A tyrosine on a strand of the target, a DUF1033 family protein, lies amid the binding site, between the hydrophobic side chains of a helix and a run of polar and charged residues.

Target sequence: MYEVVYMKADFEPWWMFEEWREYSVTSKTFTDSQSMQEHLQQLIEEMLPQFDYYEHRKGCFHAFWSDSEKHYCEGCEGDSQIYHGIIVLFNDRPNLS

Starting antibody Fv: VH: QVQLVQSGGGVVQPGRSLKLSCLASGYTYIVVHSNWVKQRPGRGLEWIGRIFEVKDKTHYNQDFKDRFTISRDKSKNTLYLQMNSLRPEDTAVYYCARENIVGIADWGQGTLVTVSS VL: DIQMTQSPSTLSASVGDRVTITCKASENINGDVSWYQQKPGKAPKLLIYGDDILHTGVPSRFSGSGSGTDFTLTISSLQPDDFATYYCGQDSVFTATFGQGTKVEVK

Predicted structure:
């Protein structure tokens, strides 16, 4: 079972901090790799023009951001960068293939 | 399948300029960045810079940014490297290389530039 | 900028040998190391990305490992086609860096 998760957080998706699913905005599940990859490609193609920067890790983590999208972090006494993330999972684990 | 076909190299005198081309065709996946990489004879790989394809945003190795400019023509699907004020140490093979969502997977065949008096 | 320091610079080996090449990053990196193979007169070829993920079509005798600052490329049983120069690389949105290269040559 493949899952493509779209998330929004003040950290990059590849850190997968313990409560990372609390930052999930949407997700979609797939039974086969080809359908999952077609959805992922479409999602990435739609997101690339919306942001200034893109970075990827391990073929299953994707981060999109712009310098202008930040939130003040009172605990840090400064701005935190907002990241739009995609995580691709297979059986609830990162899809490392 | 992706092919990167390079052209524009040759022998030039020091102080002159040269523009390299890299024509892309046949892609079936997302291209994120396009890179230029230098390799002097018998030496390792040296990154020159890249262009973020969707936004035309460039980043450079500081060693090259004042003399080399990366650009592209979307309509011709062609990447360029403009090299100015050429020096003998710029004698090298120059590669274009395209980055997909896993890494820098597609490389051109390389273009030899020789800078000699 | 992140510096990638590769060792050894040259390695002599025989067919069937287990070959290990190391690469050290100047700062902690996560999932950002790639390995490349280059033969004389040819462009580099991507072998491994994301520290340890095998690129499509690359033989299973190649593997990557490591984390933090220390990374390794291993060839479990060297084949005649594997005599080449190997580079590690680090890639971020702003910069990319390559190691100095390791030439694997016939003993």

All structures and binding outcomes here come from computation, and none from measurement. Binder residues are marked VH or VL, unmarked residues are the target's, and numbering is sequential along each chain.

Round 1 tries VH F52S + VL V93W. VH F52 rests against L48, D52 and the strand tyrosine Y54, while VL V93 meets Y53 and W65. The predicted outcome is a large loss of binding. No reliable pose emerges, so lost aromatic packing and crowding by tryptophan are both possible causes.

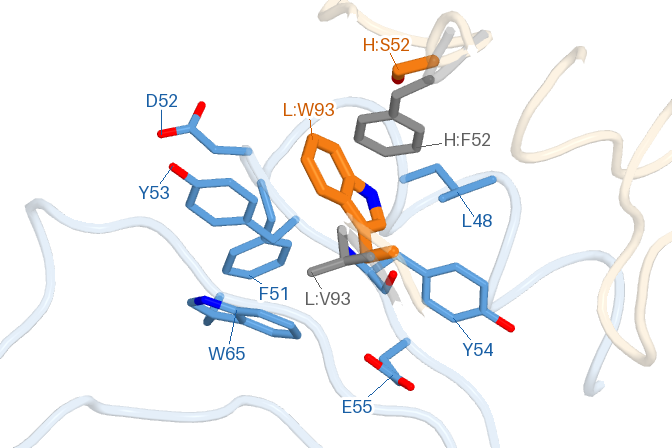
VH F52S + VL V93W near L48, Y53, Y54 and W65, with old side chains gray, new ones orange and target residues blue. The close-ups each come from a single predicted structure, whose polar contacts are dashed; the text goes by what most predictions agree on, which may be fewer bonds.

Round 2 tries VH V54W + VH K55E. The valine contacts L48 and P49, and the lysine lies against P49 and hydrogen-bonds to its backbone. The variant's predicted affinity decreases sharply, and its placement is uncertain. Glutamate cannot donate that hydrogen bond and may repel D52, though the bulky tryptophan could also contribute.

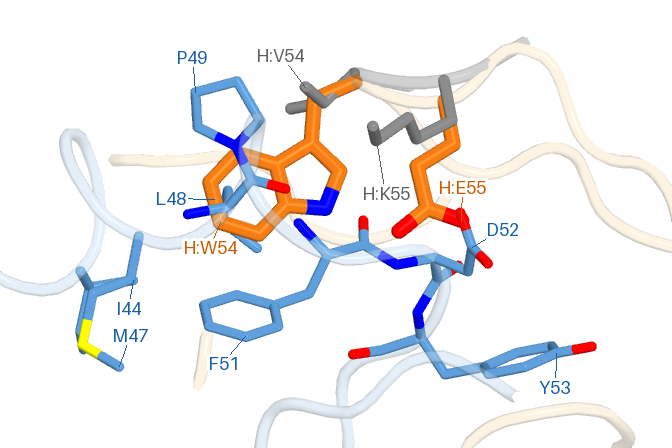
VH V54W + VH K55E laid onto the earlier pose, near L48, P49 and D52.

Round 3 pairs VH K55E + VL Y49Q, replacing residues that hydrogen-bond to the backbones of P49 and S97, respectively. Modelled binding is severely impaired, again without a dependable pose. The mutation shared with the previous round casts suspicion on the glutamate, but does not isolate it.

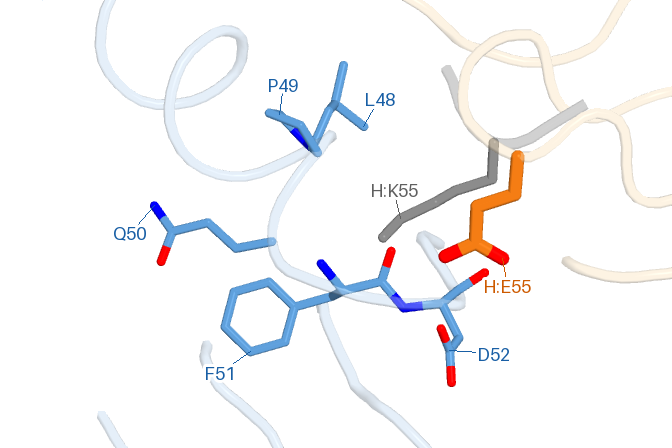
VH K55E laid onto the earlier pose, near P49, Q50 and D52.

Round 4 makes VH G103S, at a CDR-H3 glycine that only grazes H56. Computationally, this binder compares favorably with the start and becomes the running best. Serine also just grazes H56, but VH V32 now packs against L48, VH H33 against Y54 and VH E99 against H56. The benefit is probably indirect, perhaps through a less flexible loop.

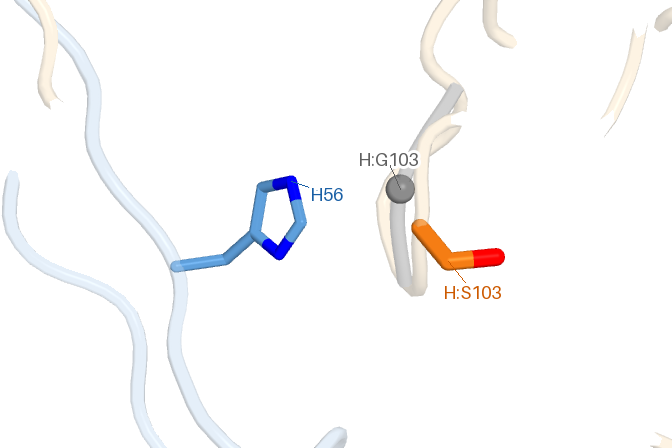
VH G103S beside H56.

Round 5 tries VL Y49F, at a framework tyrosine now only skimming K58 and G59. The predicted outcome is no real change in binding, and tyrosine stays. Phenylalanine leans on K58, and the hydroxyl appears dispensable.

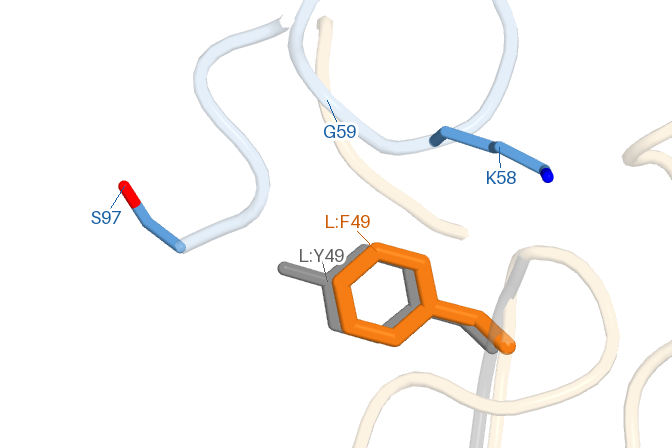
VL Y49F near K58, G59 and S97.

Round 6 makes VH V54Y, where valine covers L48 and P49. The variant's predicted affinity increases, and the mutation is carried forward. Tyrosine keeps both partners, while VH K55 gains a salt bridge to D52 and VH K57 packs against the same aspartate. The broader ring may seat CDR-H2 better on the end of the helix.

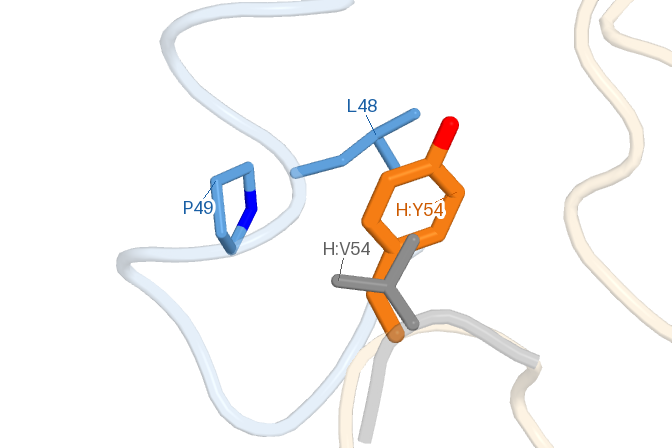
VH V54Y against L48 and P49.

Round 7 tries VH I101Y + VH V102I. The isoleucine touches I44 and H62, and the valine's backbone hydrogen-bonds to H56. Modelled binding is impaired, so neither is kept. VH I102 retains that bond. VH Y101 packs against I44 and Y54 and makes backbone hydrogen bonds to Y54 and H56, but leaves H62. That departure, or the lost salt bridge from VL D32 to R57, may outweigh the additions.

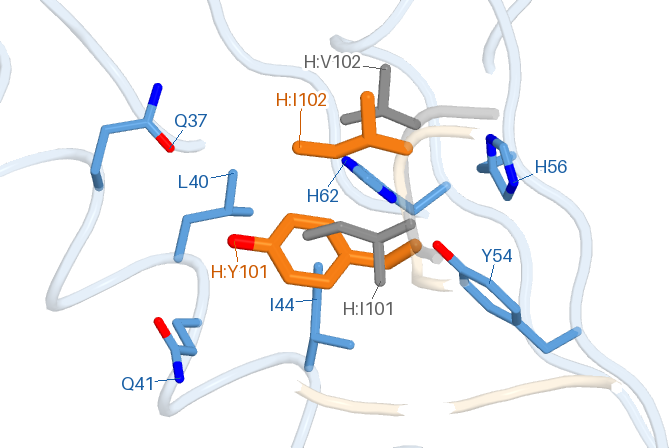
VH I101Y + VH V102I among I44, Y54, H56 and H62.

Round 8 makes VL S92T, at a serine in marginal contact with E55. Computationally, it binds comparably to the running best, which stands. Threonine is equally peripheral. VH K55 loses its packing on P49 and VL D32 its bridge to R57, suggesting that neither contact is decisive.

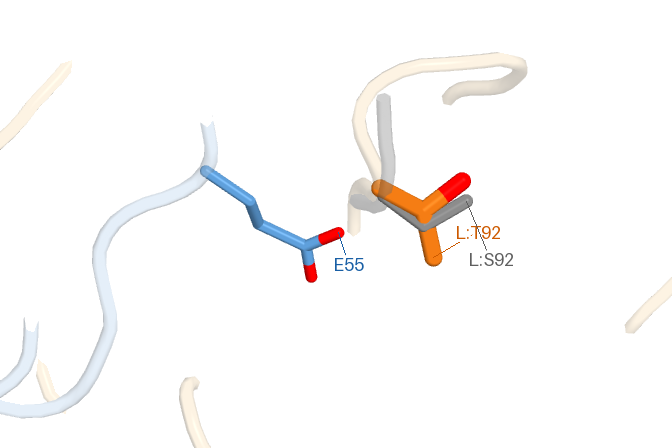
VL S92T beside E55.

Round 9 tests VH I101Y alone, again replacing the partner of I44 and H62. The predicted outcome is a loss of binding. Tyrosine reaches Q41, I44 and Y54 but misses H62. Although VL gains contacts, H56 loses packing from VH E99 and a backbone hydrogen bond from VH N100. The ring probably fits poorly enough to shift CDR-H3.

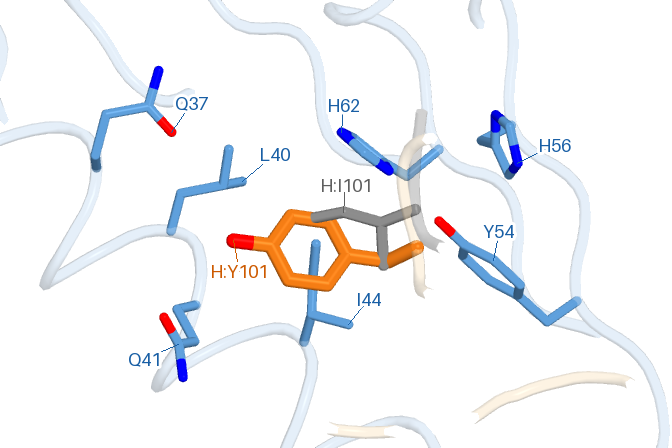
VH I101Y among Q41, I44, Y54 and H62.

Round 10 tries VH F52D + VL G31D. The phenylalanine spans L48, D52, Y53 and Y54, while the glycine brushes R57 and K58. Predicted affinity decreases steeply, with no trustworthy pose. Putting a carboxylate on a largely hydrophobic patch beside D52 is a likely cost, although the VL mutation may share the blame.

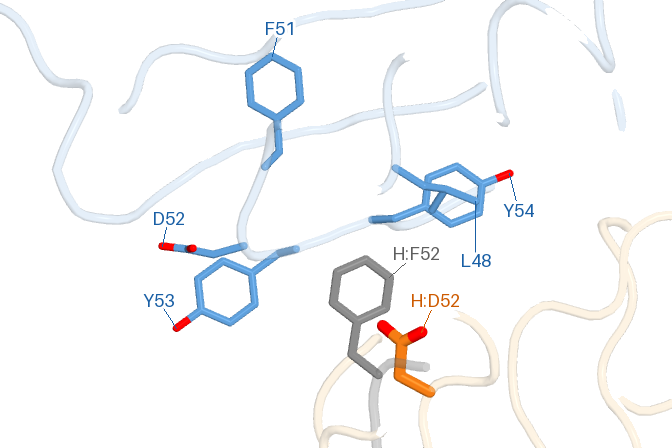
VH F52D near L48, D52, Y53 and Y54.

Round 11 makes VH E99L, at a glutamate that lies against H56 and hydrogen-bonds to it. Modelled binding is impaired. Leucine finds no lasting contact, and VH H33 comes away from Y54. The histidine seems to need a polar partner here.

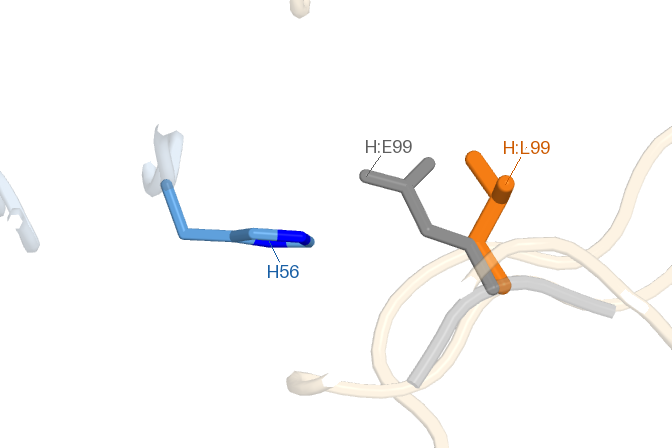
VH E99L beside H56.

Round 12 tries VH I101G + VH S103N, changing the isoleucine on I44 and H62 and the serine at the edge of H56. Computationally, it binds unfavorably compared with the running best. Glycine merely skims H56 and G59, asparagine holds no steady contact, and VH K55 loses its bridge to D52. Removing the hydrophobic side chain is a plausible cause, though the two effects cannot be separated.

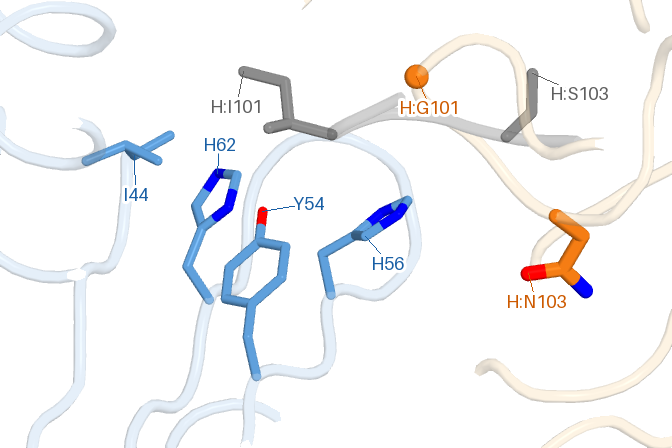
VH I101G + VH S103N near I44, H56 and H62.

Round 13 makes VL F94L, where the ring contacts Y53 and W65. The predicted outcome is essentially unchanged binding, and phenylalanine stays. Leucine hardly reaches Y53, so this aromatic packing appears to contribute little.

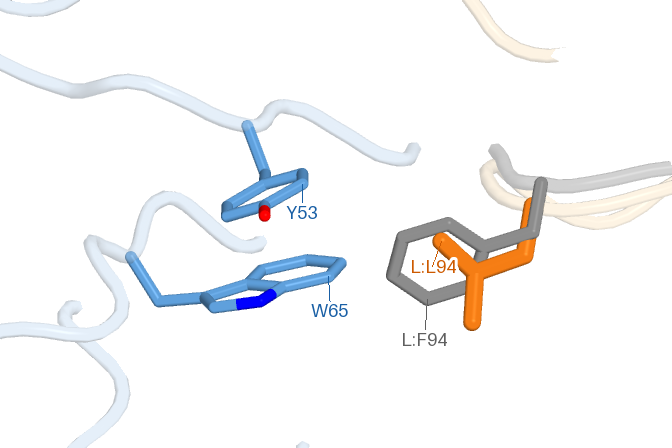
VL F94L near Y53 and W65.

Round 14 tries VH K55R + VL D91Y. The lysine bonds to the P49 backbone, packs against P49 and F51 and bridges to D52, while the aspartate scarcely meets E55. Predicted affinity increases, and both mutations are kept. Arginine holds the bridge, hydrogen-bonds to the P49 and Q50 backbones, and lies along Q50, F51 and D52. The tyrosine only brushes R57, but VL D32 trades its R57 bridge and its closeness to E55 for a bond to the K58 backbone. Arginine's extra hydrogen-bond donors and reduced repulsion near E55 could each help.

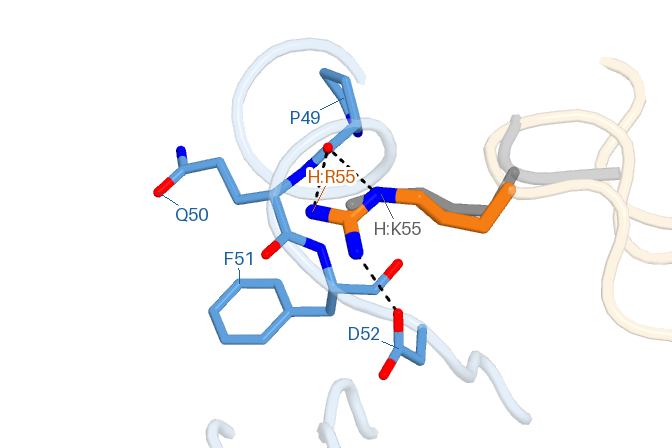
VH K55R along P49, Q50, F51 and D52.

Round 15 tries VL N30D + VL V93T. The asparagine touches W14 and W15 and makes a backbone hydrogen bond to R57, and the valine contacts E55 and W65. Modelled binding is improved, and the pair joins the running best. Aspartate keeps W15 and the backbone bond and adds a salt bridge to R57. Threonine keeps W65 and hydrogen-bonds to R57. Giving this arginine polar partners probably explains the joint gain.

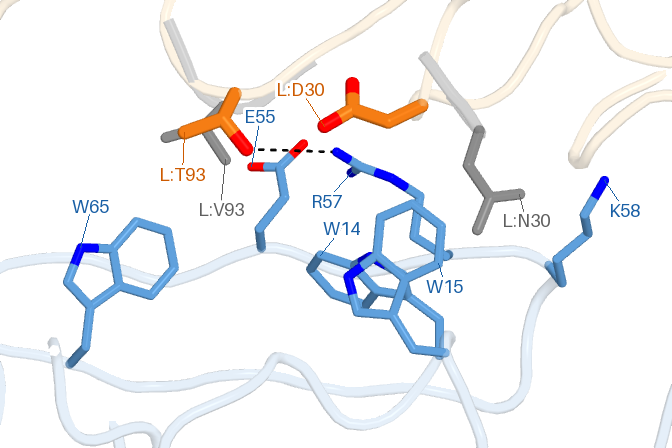
VL N30D + VL V93T around W15, R57 and W65.

Round 16 makes VH H33N, at a histidine resting on Y54. Computationally, it binds far less favorably than the running best. Asparagine has no stable contact and, despite new hydrogen bonds elsewhere, VH R50 loses its salt bridge to E55 and VL F94 leaves W65. The histidine ring may both cover Y54 and position its neighbors.

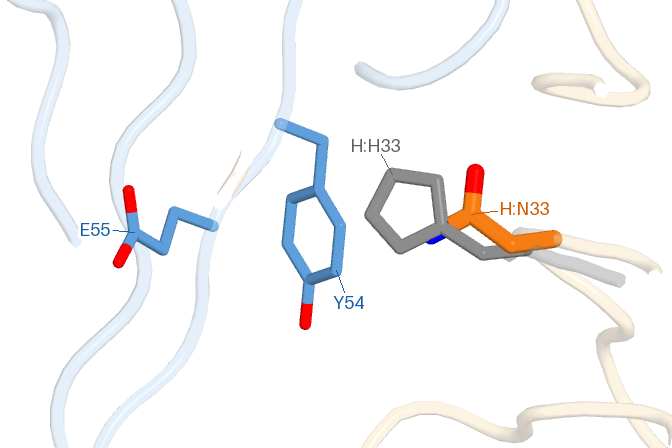
VH H33N near Y54 and E55.

Round 17 tries VH V102K, where valine now sits against G59. The predicted outcome is no real change in binding, and valine stays. Lysine barely reaches H56. A backbone hydrogen bond forms from VH N100 to H56 as one from VH I101 to Y54 disappears, possibly an even exchange.

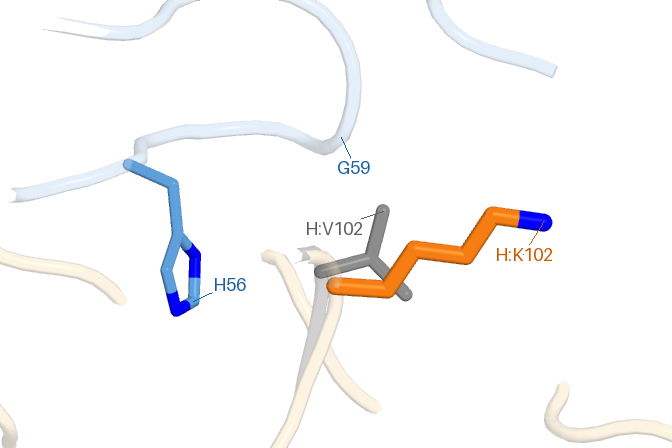
VH V102K near H56 and G59.

The overall best design comes from round 15 and carries VH V54Y + VH K55R + VH G103S + VL N30D + VL D91Y + VL V93T. It is predicted to bind far better than the start, with a confidently modelled interface.

Final sequence: VH: QVQLVQSGGGVVQPGRSLKLSCLASGYTYIVVHSNWVKQRPGRGLEWIGRIFEYRDKTHYNQDFKDRFTISRDKSKNTLYLQMNSLRPEDTAVYYCARENIVSIADWGQGTLVTVSS VL: DIQMTQSPSTLSASVGDRVTITCKASENIDGDVSWYQQKPGKAPKLLIYGDDILHTGVPSRFSGSGSGTDFTLTISSLQPDDFATYYCGQYSTFTATFGQGTKVEVK

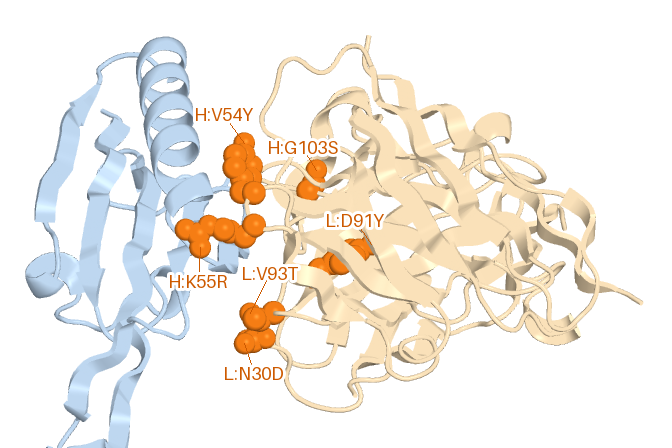
The final complex, with the target pale blue, the binder pale orange and side chains that differ from the start as orange spheres.

The predictions favor a binder that covers L48, P49 and Y54 with rings: histidine at VH 33, phenylalanine at VH 52 and tyrosine at VH 54. In CDR-H3 they favor isoleucine at VH 101 against I44 and H62, glutamate at VH 99 for H56, and serine over glycine at VH 103. Around this core they favor complementary polar groups, each supported only as part of a double mutation: arginine at VH 55 for D52 and the nearby backbone, and aspartate at VL 30 with threonine at VL 93 for R57. VL 49, VL 92, VL 94 and VH 102 tolerate the substitutions tried.

The clearest things to avoid are asparagine at VH 33, leucine at VH 99 and tyrosine at VH 101. Paired mutations also argue against an acid at VH 55, a small polar residue at VH 52 and glycine at VH 101.